# Minibinder mutants against a cyanobacterial UspA domain

Target, a UspA domain-containing protein from Cyanobacteriota: MFETVLLAIDHSSQTTETEAVGLQLARQHGSRVVLLSVVEEEEGSMHDPVAVTQLLEQARSRFEQAGLPCDVFERQGKPAFVIGDVADEINADVIVIGTRGITLEEDQHSTAARVIQLAPCPVLVVP

Starting minibinder, 92 residues: SRFKLVFVGGGGEDRALLAMPMRVSREELEEAIEEFYEMKEEIEEELGPSERLDELTEIAEEVRDDILEELEESPDGEVEAFVPMLVMYDFQ

A model of the two together, with the target as the first chain:
Amino acid sequence: MFETVLLAIDHSSQTTETEAVGLQLARQHGSRVVLLSVVEEEEGSMHDPVAVTQLLEQARSRFEQAGLPCDVFERQGKPAFVIGDVADEINADVIVIGTRGITLEEDQHSTAARVIQLAPCPVLVVP
Amino acid sequence: SRFKLVFVGGGGEDRALLAMPMRVSREELEEAIEEFYEMKEEIEEELGPSERLDELTEIAEEVRDDILEELEESPDGEVEAFVPMLVMYDFQ
């Protein structure tokens, strides 16, 4: 029973596959969908807030064209912490992320592993 | 078990990692690890090795290492953790 699905959106080539899984999950359960993009503070593909806003709006458009109106959140910070915080804020029932999502901290853990560590709910990792 | 999550799986080539919250001992975690690699081996025998499956495996190993460290610090030999599992899904 997934009433609220949080889906992380970034510039990775896997975002289309991650979106498809999130869309399927939401359709099967009649879920409220929240799309989240995280603006990285210094470097990385997600450091430009204008580009991130455009990316997020394009994802919203894809979901709306598929018949799933959704809310969008844009936040600045470290991806795994932001994802965990937003999941808690919206009472997400599941977080959907890719294996190669945005990351500022590749020192010892993947972003997905950090999200799992910090999550308040189940995490679905799409390869 | 304290928590059971029904996941939409599927045939074909699509796999995912589902991290589910549960309270585990070291023995229970080791059993979950054995089941993970049994599933991985079955997938590889049927479909061959894949980079996507290796990526999920690396993530699962990182998560399990963290859980093992928490278990070493646990006063009662159990921890609440998100235990990774291999699941399959299908796009409709």

## The site

The site centres on the target strand formed by Val123, Leu124 and Val125. The binder's first strand runs alongside it, making backbone hydrogen bonds through Leu17 and Ala19. The binder's second helix covers the neighbouring surface, from target Pro127, Thr99 and Arg100 to His109, Ala113 and Ile116. Binder loops near the chain ends reach toward target Phe2 and the helix carrying Val21 and Gln24.

All structures and outcomes here are computed predictions, and none comes from an experiment. Mutations always refer to the binder, and each mutant is built on and compared with the baseline, the best design up to that point.

## The paired strands and their flanks

The double mutant p.Ala19Trp and p.Leu56Trp is expected to hurt badly. In the baseline, binder Ala19 rests against target Ile116, while Leu56, in the binder's second helix, lies on target Val125 and Pro127. With both tryptophans present, the binder has no reliable modelled placement. Crowding by the large indole rings is plausible, though either mutation could be responsible. Neither is kept.

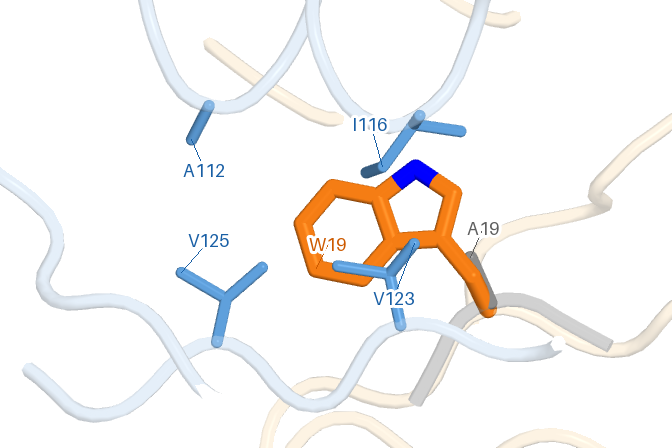
Binder p.Ala19Trp, overlaid on the earlier design's pose, with the old side chain in gray, the new one in orange and target Ala112, Ile116, Val123 and Val125 in blue. In every panel, a dashed line is a polar contact in that particular model; a bond that most other predictions lack is treated as absent in the text.

No real change is expected from p.Phe91Trp. In the binder's C-terminal loop, phenylalanine lies against target Ala20, Val21 and Gln24. Tryptophan moves the contact along that helix, leaving Ala20 and reaching Leu25 and Gln28. The extra reach brings no predicted benefit, so Phe91 stays.

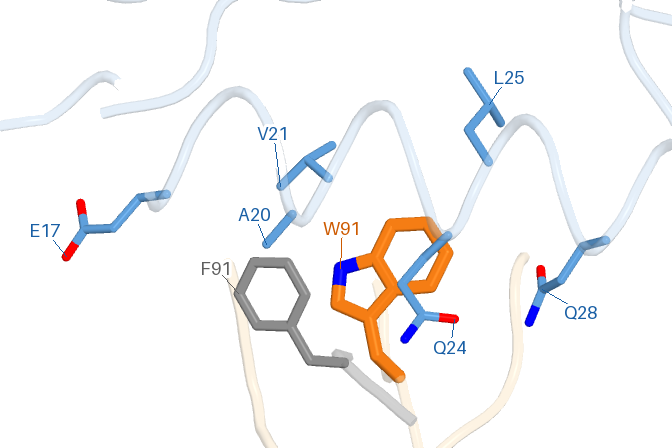
Binder p.Phe91Trp beside target Ala20, Val21, Gln24, Leu25 and Gln28.

Combining p.Leu17Lys with p.Ala19Leu is expected to hurt. Both positions belong to the strand pairing: binder Leu17 bonds to the backbone of target Val125 and also leans on that residue, while binder Ala19 bonds to the backbone of target Val123. The mutant cannot be placed with confidence. Lysine and leucine can still make backbone bonds, so the likelier problem is a charge beside a nonpolar residue, added bulk at position 19, or both. The pair is dropped.

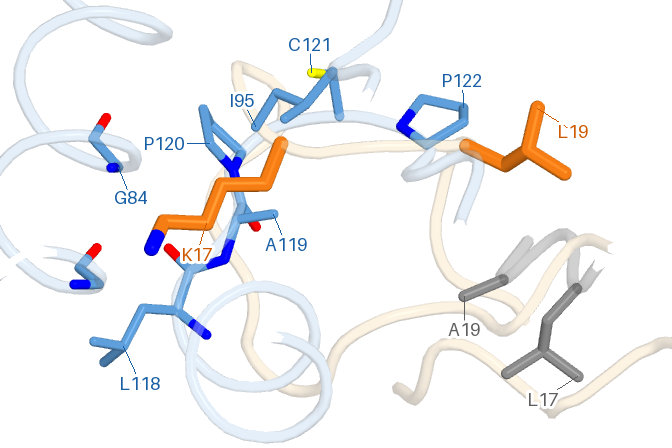
Binder p.Leu17Lys and p.Ala19Leu, overlaid on the earlier pose, with target residues including Leu118, Ala119, Pro120, Cys121 and Pro122.

The mutant carrying p.Leu18Tyr and p.Ile59Leu is also expected to hurt. Binder Leu18 sits on target Leu124, and Ile59, in the second helix, fits against target Thr99, Ala112 and Ala113. No dependable pose shows what the replacements do. Tyrosine is larger and more polar than leucine, and leucine branches differently from isoleucine, so either could spoil a close fit. The baseline is unchanged.

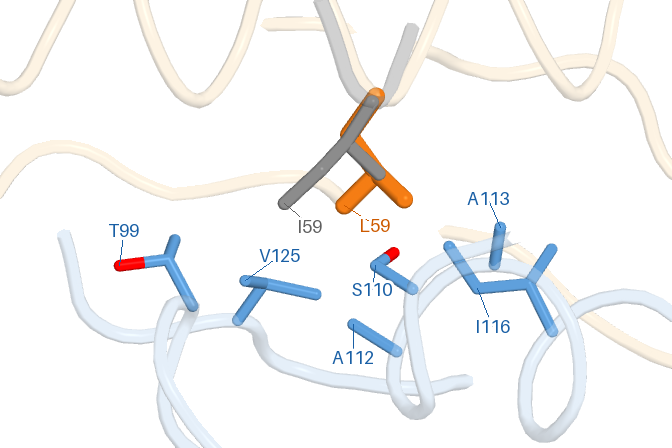
Binder p.Ile59Leu among target Thr99, Ser110, Ala112, Ala113, Ile116 and Val125.

Together, p.Val8His and p.Ala19Met are expected to hurt. Binder Val8 is a loop residue that only grazes target Gln24 and Gln28, whereas Ala19 meets target Ile116 in the middle of the site. The mutant's placement is again uncertain. Methionine may be too long for position 19 despite its flexibility, but the histidine could also contribute. Both are discarded.

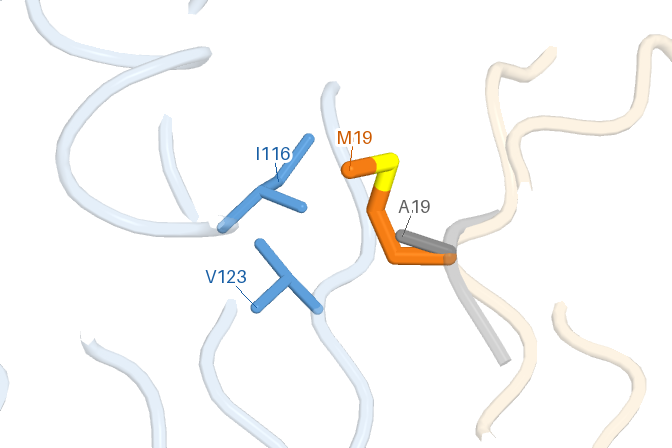
Binder p.Ala19Met, overlaid on the earlier pose, next to target Ile116 and Val123.

On its own, p.Leu56Phe is expected to hurt severely. The leucine nestles against target Val125 and Pro127, and with phenylalanine there the prediction yields no convincing complex. Both side chains are hydrophobic, which points to size and shape: a rigid, flat ring probably cannot fit where leucine does between the binder helix and the target. Leu56 stays.

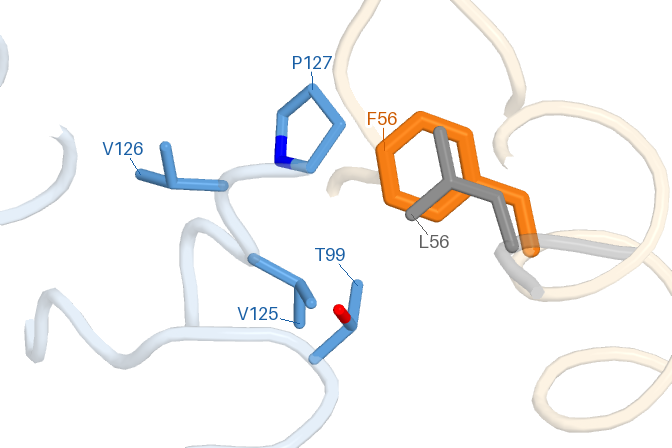
Binder p.Leu56Phe with target Thr99, Val125, Val126 and Pro127.

## Around target Ile116 and the binder's N-terminal loop

The mutation p.Phe82Asn is expected to help greatly. On the binder's second strand, phenylalanine lies over target Ile116, Cys121 and Pro122. Asparagine instead forms hydrogen bonds to the backbone of target Ile116 and Ala119, where a helix gives way to a loop. Helix ends often expose carbonyl oxygens, so a side-chain amide that donates to them plausibly suits this spot better than a ring that merely covers it. Elsewhere, binder Glu62 gains contact with target Ala113, and binder Asp66 loses its hydrogen bond to target His109. This mutant becomes the baseline.

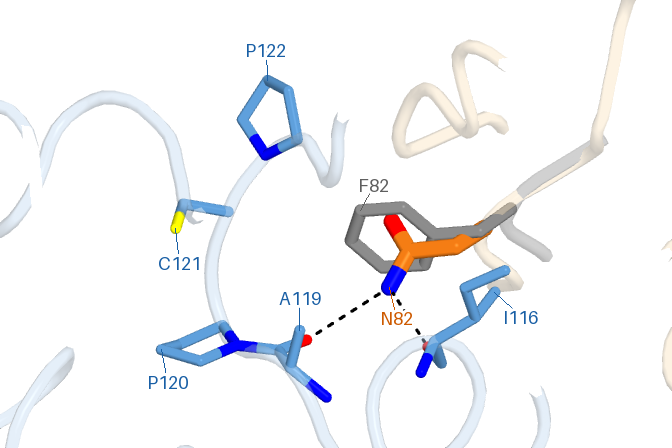
Binder p.Phe82Asn beside target Ile116, Ala119, Pro120, Cys121 and Pro122.

Introducing p.Ala19Arg with p.Leu56Asn is expected to hurt a great deal. The original residues make nonpolar contacts, Ala19 with target Ile116 and Leu56 with target Val125 and Pro127, and the mutant has no trustworthy pose. Arginine would bring length and charge into this patch, while asparagine would replace hydrocarbon with an amide that is costly to bury. Their effects cannot be separated, and neither is retained.

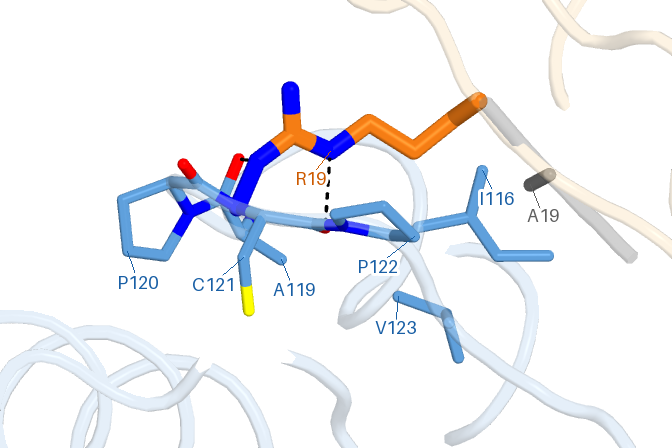
Binder p.Ala19Arg with target Ile116 and the stretch from Ala119 to Val123.

The pair p.Val6Pro and p.Val8Ala is expected to help. Both lie in the binder's N-terminal loop. Position 6 skims target Gln28 before and after, and the faint contact at position 8 shifts from target Gln24 to Gln28. These contacts do not explain the gain. Proline restricts the backbone and might steady the loop, but neither mutation is tested alone. Both enter the baseline.

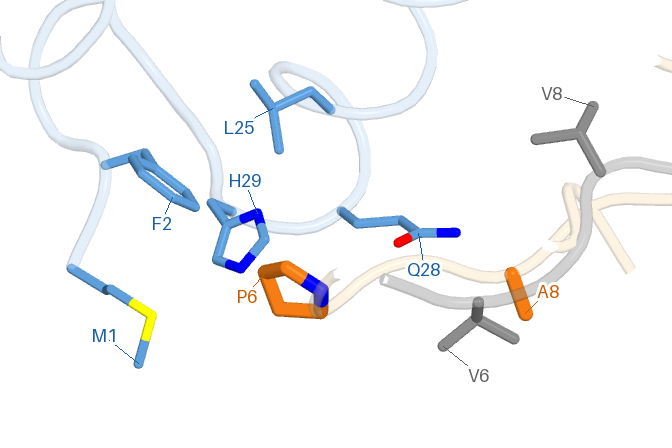
Binder p.Val6Pro and p.Val8Ala, with the old binder overlaid on the new pose, near target Met1, Phe2, Leu25, Gln28 and His29.

With p.Pro6Asp and p.Asn82His, the expected effect is neutral. Aspartate, like proline, only brushes target Gln28. Histidine keeps the hydrogen bond to the backbone of target Ile116, trades the one to Ala119 for one to Cys121, and rests against Ile116 and Ala119. A different polar side chain thus appears able to serve this stretch of backbone. The baseline keeps Pro6 and Asn82.

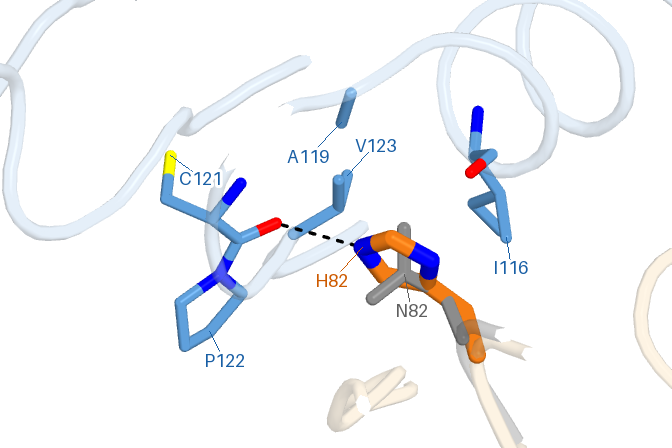
Binder p.Asn82His with target Ile116, Ala119, Cys121, Pro122 and Val123.

As a single mutation, p.Ala19Leu is expected to hurt sharply. Leucine preserves alanine's contact with target Ile116 and its backbone bond to Val123, and it now presses against Val123 too. The losses appear elsewhere: binder Ile59 leaves target Ala113, binder Asp66 loses a hydrogen bond to target Gln117, and binder Asn82 loses its bond to the backbone of target Ala119. The larger side chain seems to act as a wedge, adding local contact while displacing its neighbours. That reading fits every earlier mutant that enlarges this position. Ala19 stays.

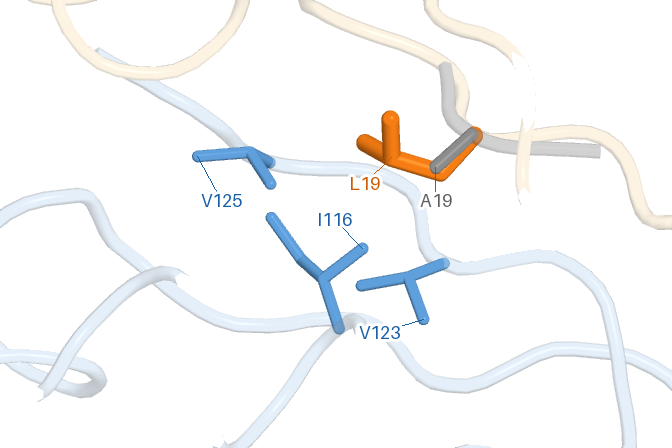
Binder p.Ala19Leu against target Ile116, Val123 and Val125.

## The rim, from target Gln24 to His109

The change p.Phe91Asn is expected to make little difference. Phenylalanine lies on target Val21 and Gln24 in this baseline, while asparagine scarcely reaches Gln24. Binder Pro21 also loses contact with target Cys121. Since neither enlarging nor removing the ring matters much, its contact probably contributes little. The mutation is not adopted.

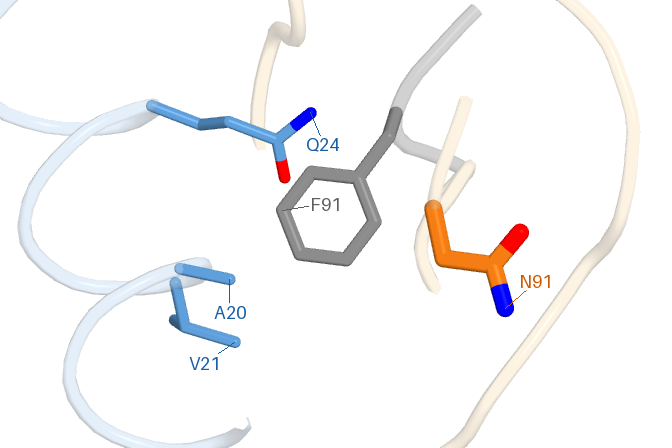
Binder p.Phe91Asn near target Ala20, Val21 and Gln24.

Pairing p.Leu18Arg with p.Glu62Arg is expected to hurt. At position 18, firm contact with target Leu124 fades to a light touch on Val123 and Leu124. In the second helix, Glu62 hydrogen-bonds to target His109 and the backbone of Ser110; arginine gives up those bonds, stays against Ala113 and forms a salt bridge with target Asp107. Binder Glu55 and Glu58 pick up contacts with target His109. The new interactions apparently fail to repay the lost packing and bonding, although the cost cannot be assigned to one mutation. Both are left out.

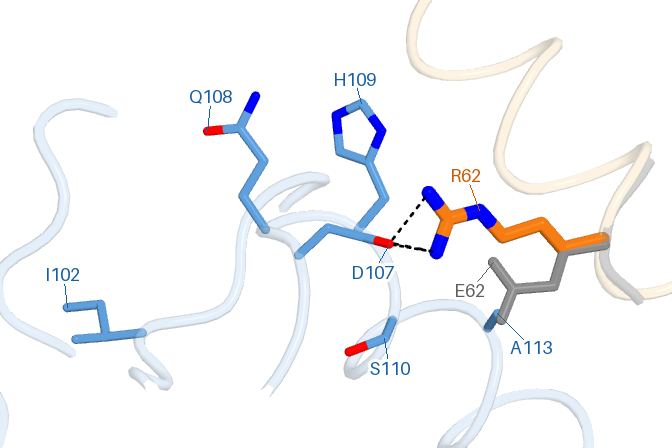
Binder p.Glu62Arg with target residues including Asp107, His109, Ser110 and Ala113.

The combination of p.Arg15Tyr and p.Phe91Lys is expected to help. On the binder's first strand, Arg15 hardly meets target Pro127, whereas tyrosine settles against it, as aromatic rings often do with proline. Lys91 gives up the phenylalanine's packing on target Val21 and Gln24, keeping only a glancing contact with Gln24.

The surrounding loops adjust as well. Binder Pro6 gains contact with target Leu25, binder Phe7 with target Leu124, and binder Asp90 makes a backbone hydrogen bond to target Gln24. A salt bridge between binder Arg52 and target Glu17 is lost. The benefit could come from the tyrosine, the adjusted loops or both, and the two mutations pass into the baseline together.

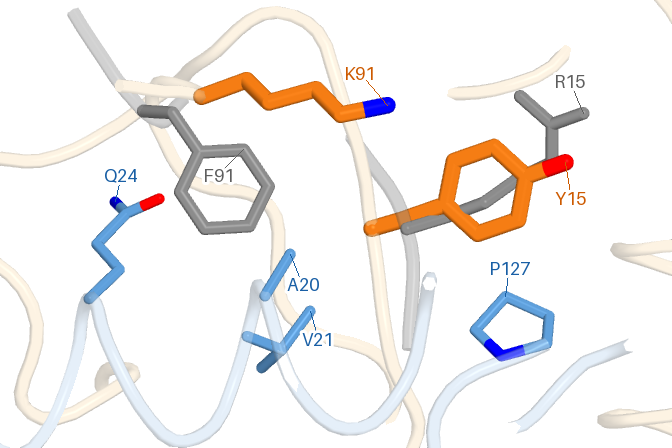
Binder p.Phe91Lys and p.Arg15Tyr with target Ala20, Val21, Gln24 and Pro127.

The mutant with p.Pro6Ser and p.Asn82Gln is expected neither to help nor to hurt. Serine loses the proline's contacts with target Phe2 and Leu25 and only skirts Gln24 and Gln28. Binder Phe7 leaves target Leu124, but binder Phe3 and Leu5 move onto the target helix at Leu25, which may compensate. Glutamine at position 82 leans on target Ile116 and bonds to the backbone of Cys121, replacing the asparagine's bonds to Ile116 and Ala119. The baseline stands.

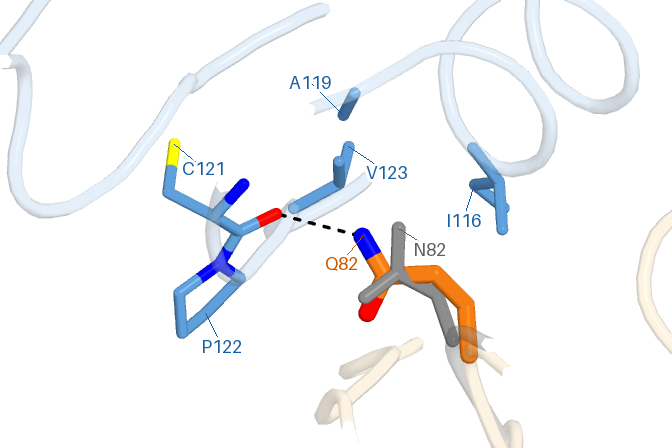
Binder p.Asn82Gln beside target Ile116, Ala119, Cys121, Pro122 and Val123.

Essentially no change is expected from p.Pro6Met with p.Asp66His. Methionine keeps the contact with target Leu25 but not Phe2, while binder Phe3 takes up target Phe2 and binder Arg2 reaches target Met1. In the second helix, histidine stays against target Gln117 without the aspartate's hydrogen bond. The rim seems able to exchange one contact for another at little cost. Neither mutation is carried forward.

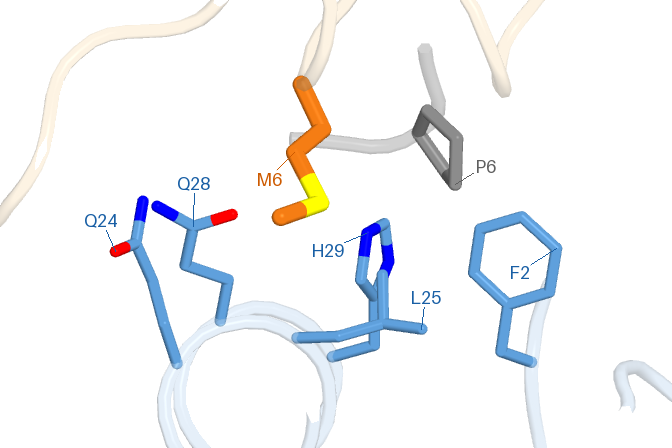
Binder p.Pro6Met among target Phe2, Gln24, Leu25, Gln28 and His29.

## The whole interface

The best design overall carries p.Val6Pro, p.Val8Ala, p.Arg15Tyr, p.Phe82Asn and p.Phe91Lys. It is predicted to be far better than the starting binder, and its interface is modelled with confidence.

Its sequence: SRFKLPFAGGGGEDYALLAMPMRVSREELEEAIEEFYEMKEEIEEELGPSERLDELTEIAEEVRDDILEELEESPDGEVEANVPMLVMYDKQ

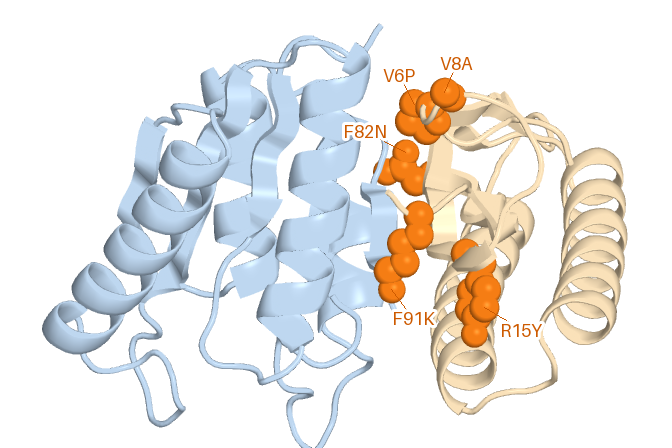
The final complex, with the target in pale blue, the binder in pale orange and the side chains that differ from the start as orange spheres.

The predictions favor a binder strand that pairs with target Val123 and Val125 through Leu17 and a small Ala19, with Leu18 on target Leu124. Beside it, the best design uses aliphatic Leu56, Ile59 and Val63 to cover the target from Pro127 to Ile116, while binder Glu55 and Glu62 engage target Arg100 and His109. At binder position 82, the predictions favor a polar side chain that bonds to the target backbone around Ile116. Asparagine gives the clearest gain, and mutants containing histidine or glutamine fare comparably.

At the rim, the predictions favor binder Pro6 with Ala8 and Tyr15 with Lys91, each supported only as a pair, though positions 6 and 91 accept varied side chains. The clearest things to avoid are extra bulk at position 19 and an aromatic ring at position 56. Positive charges at positions 17 to 19 also look unfavorable, although that evidence comes only from double mutants.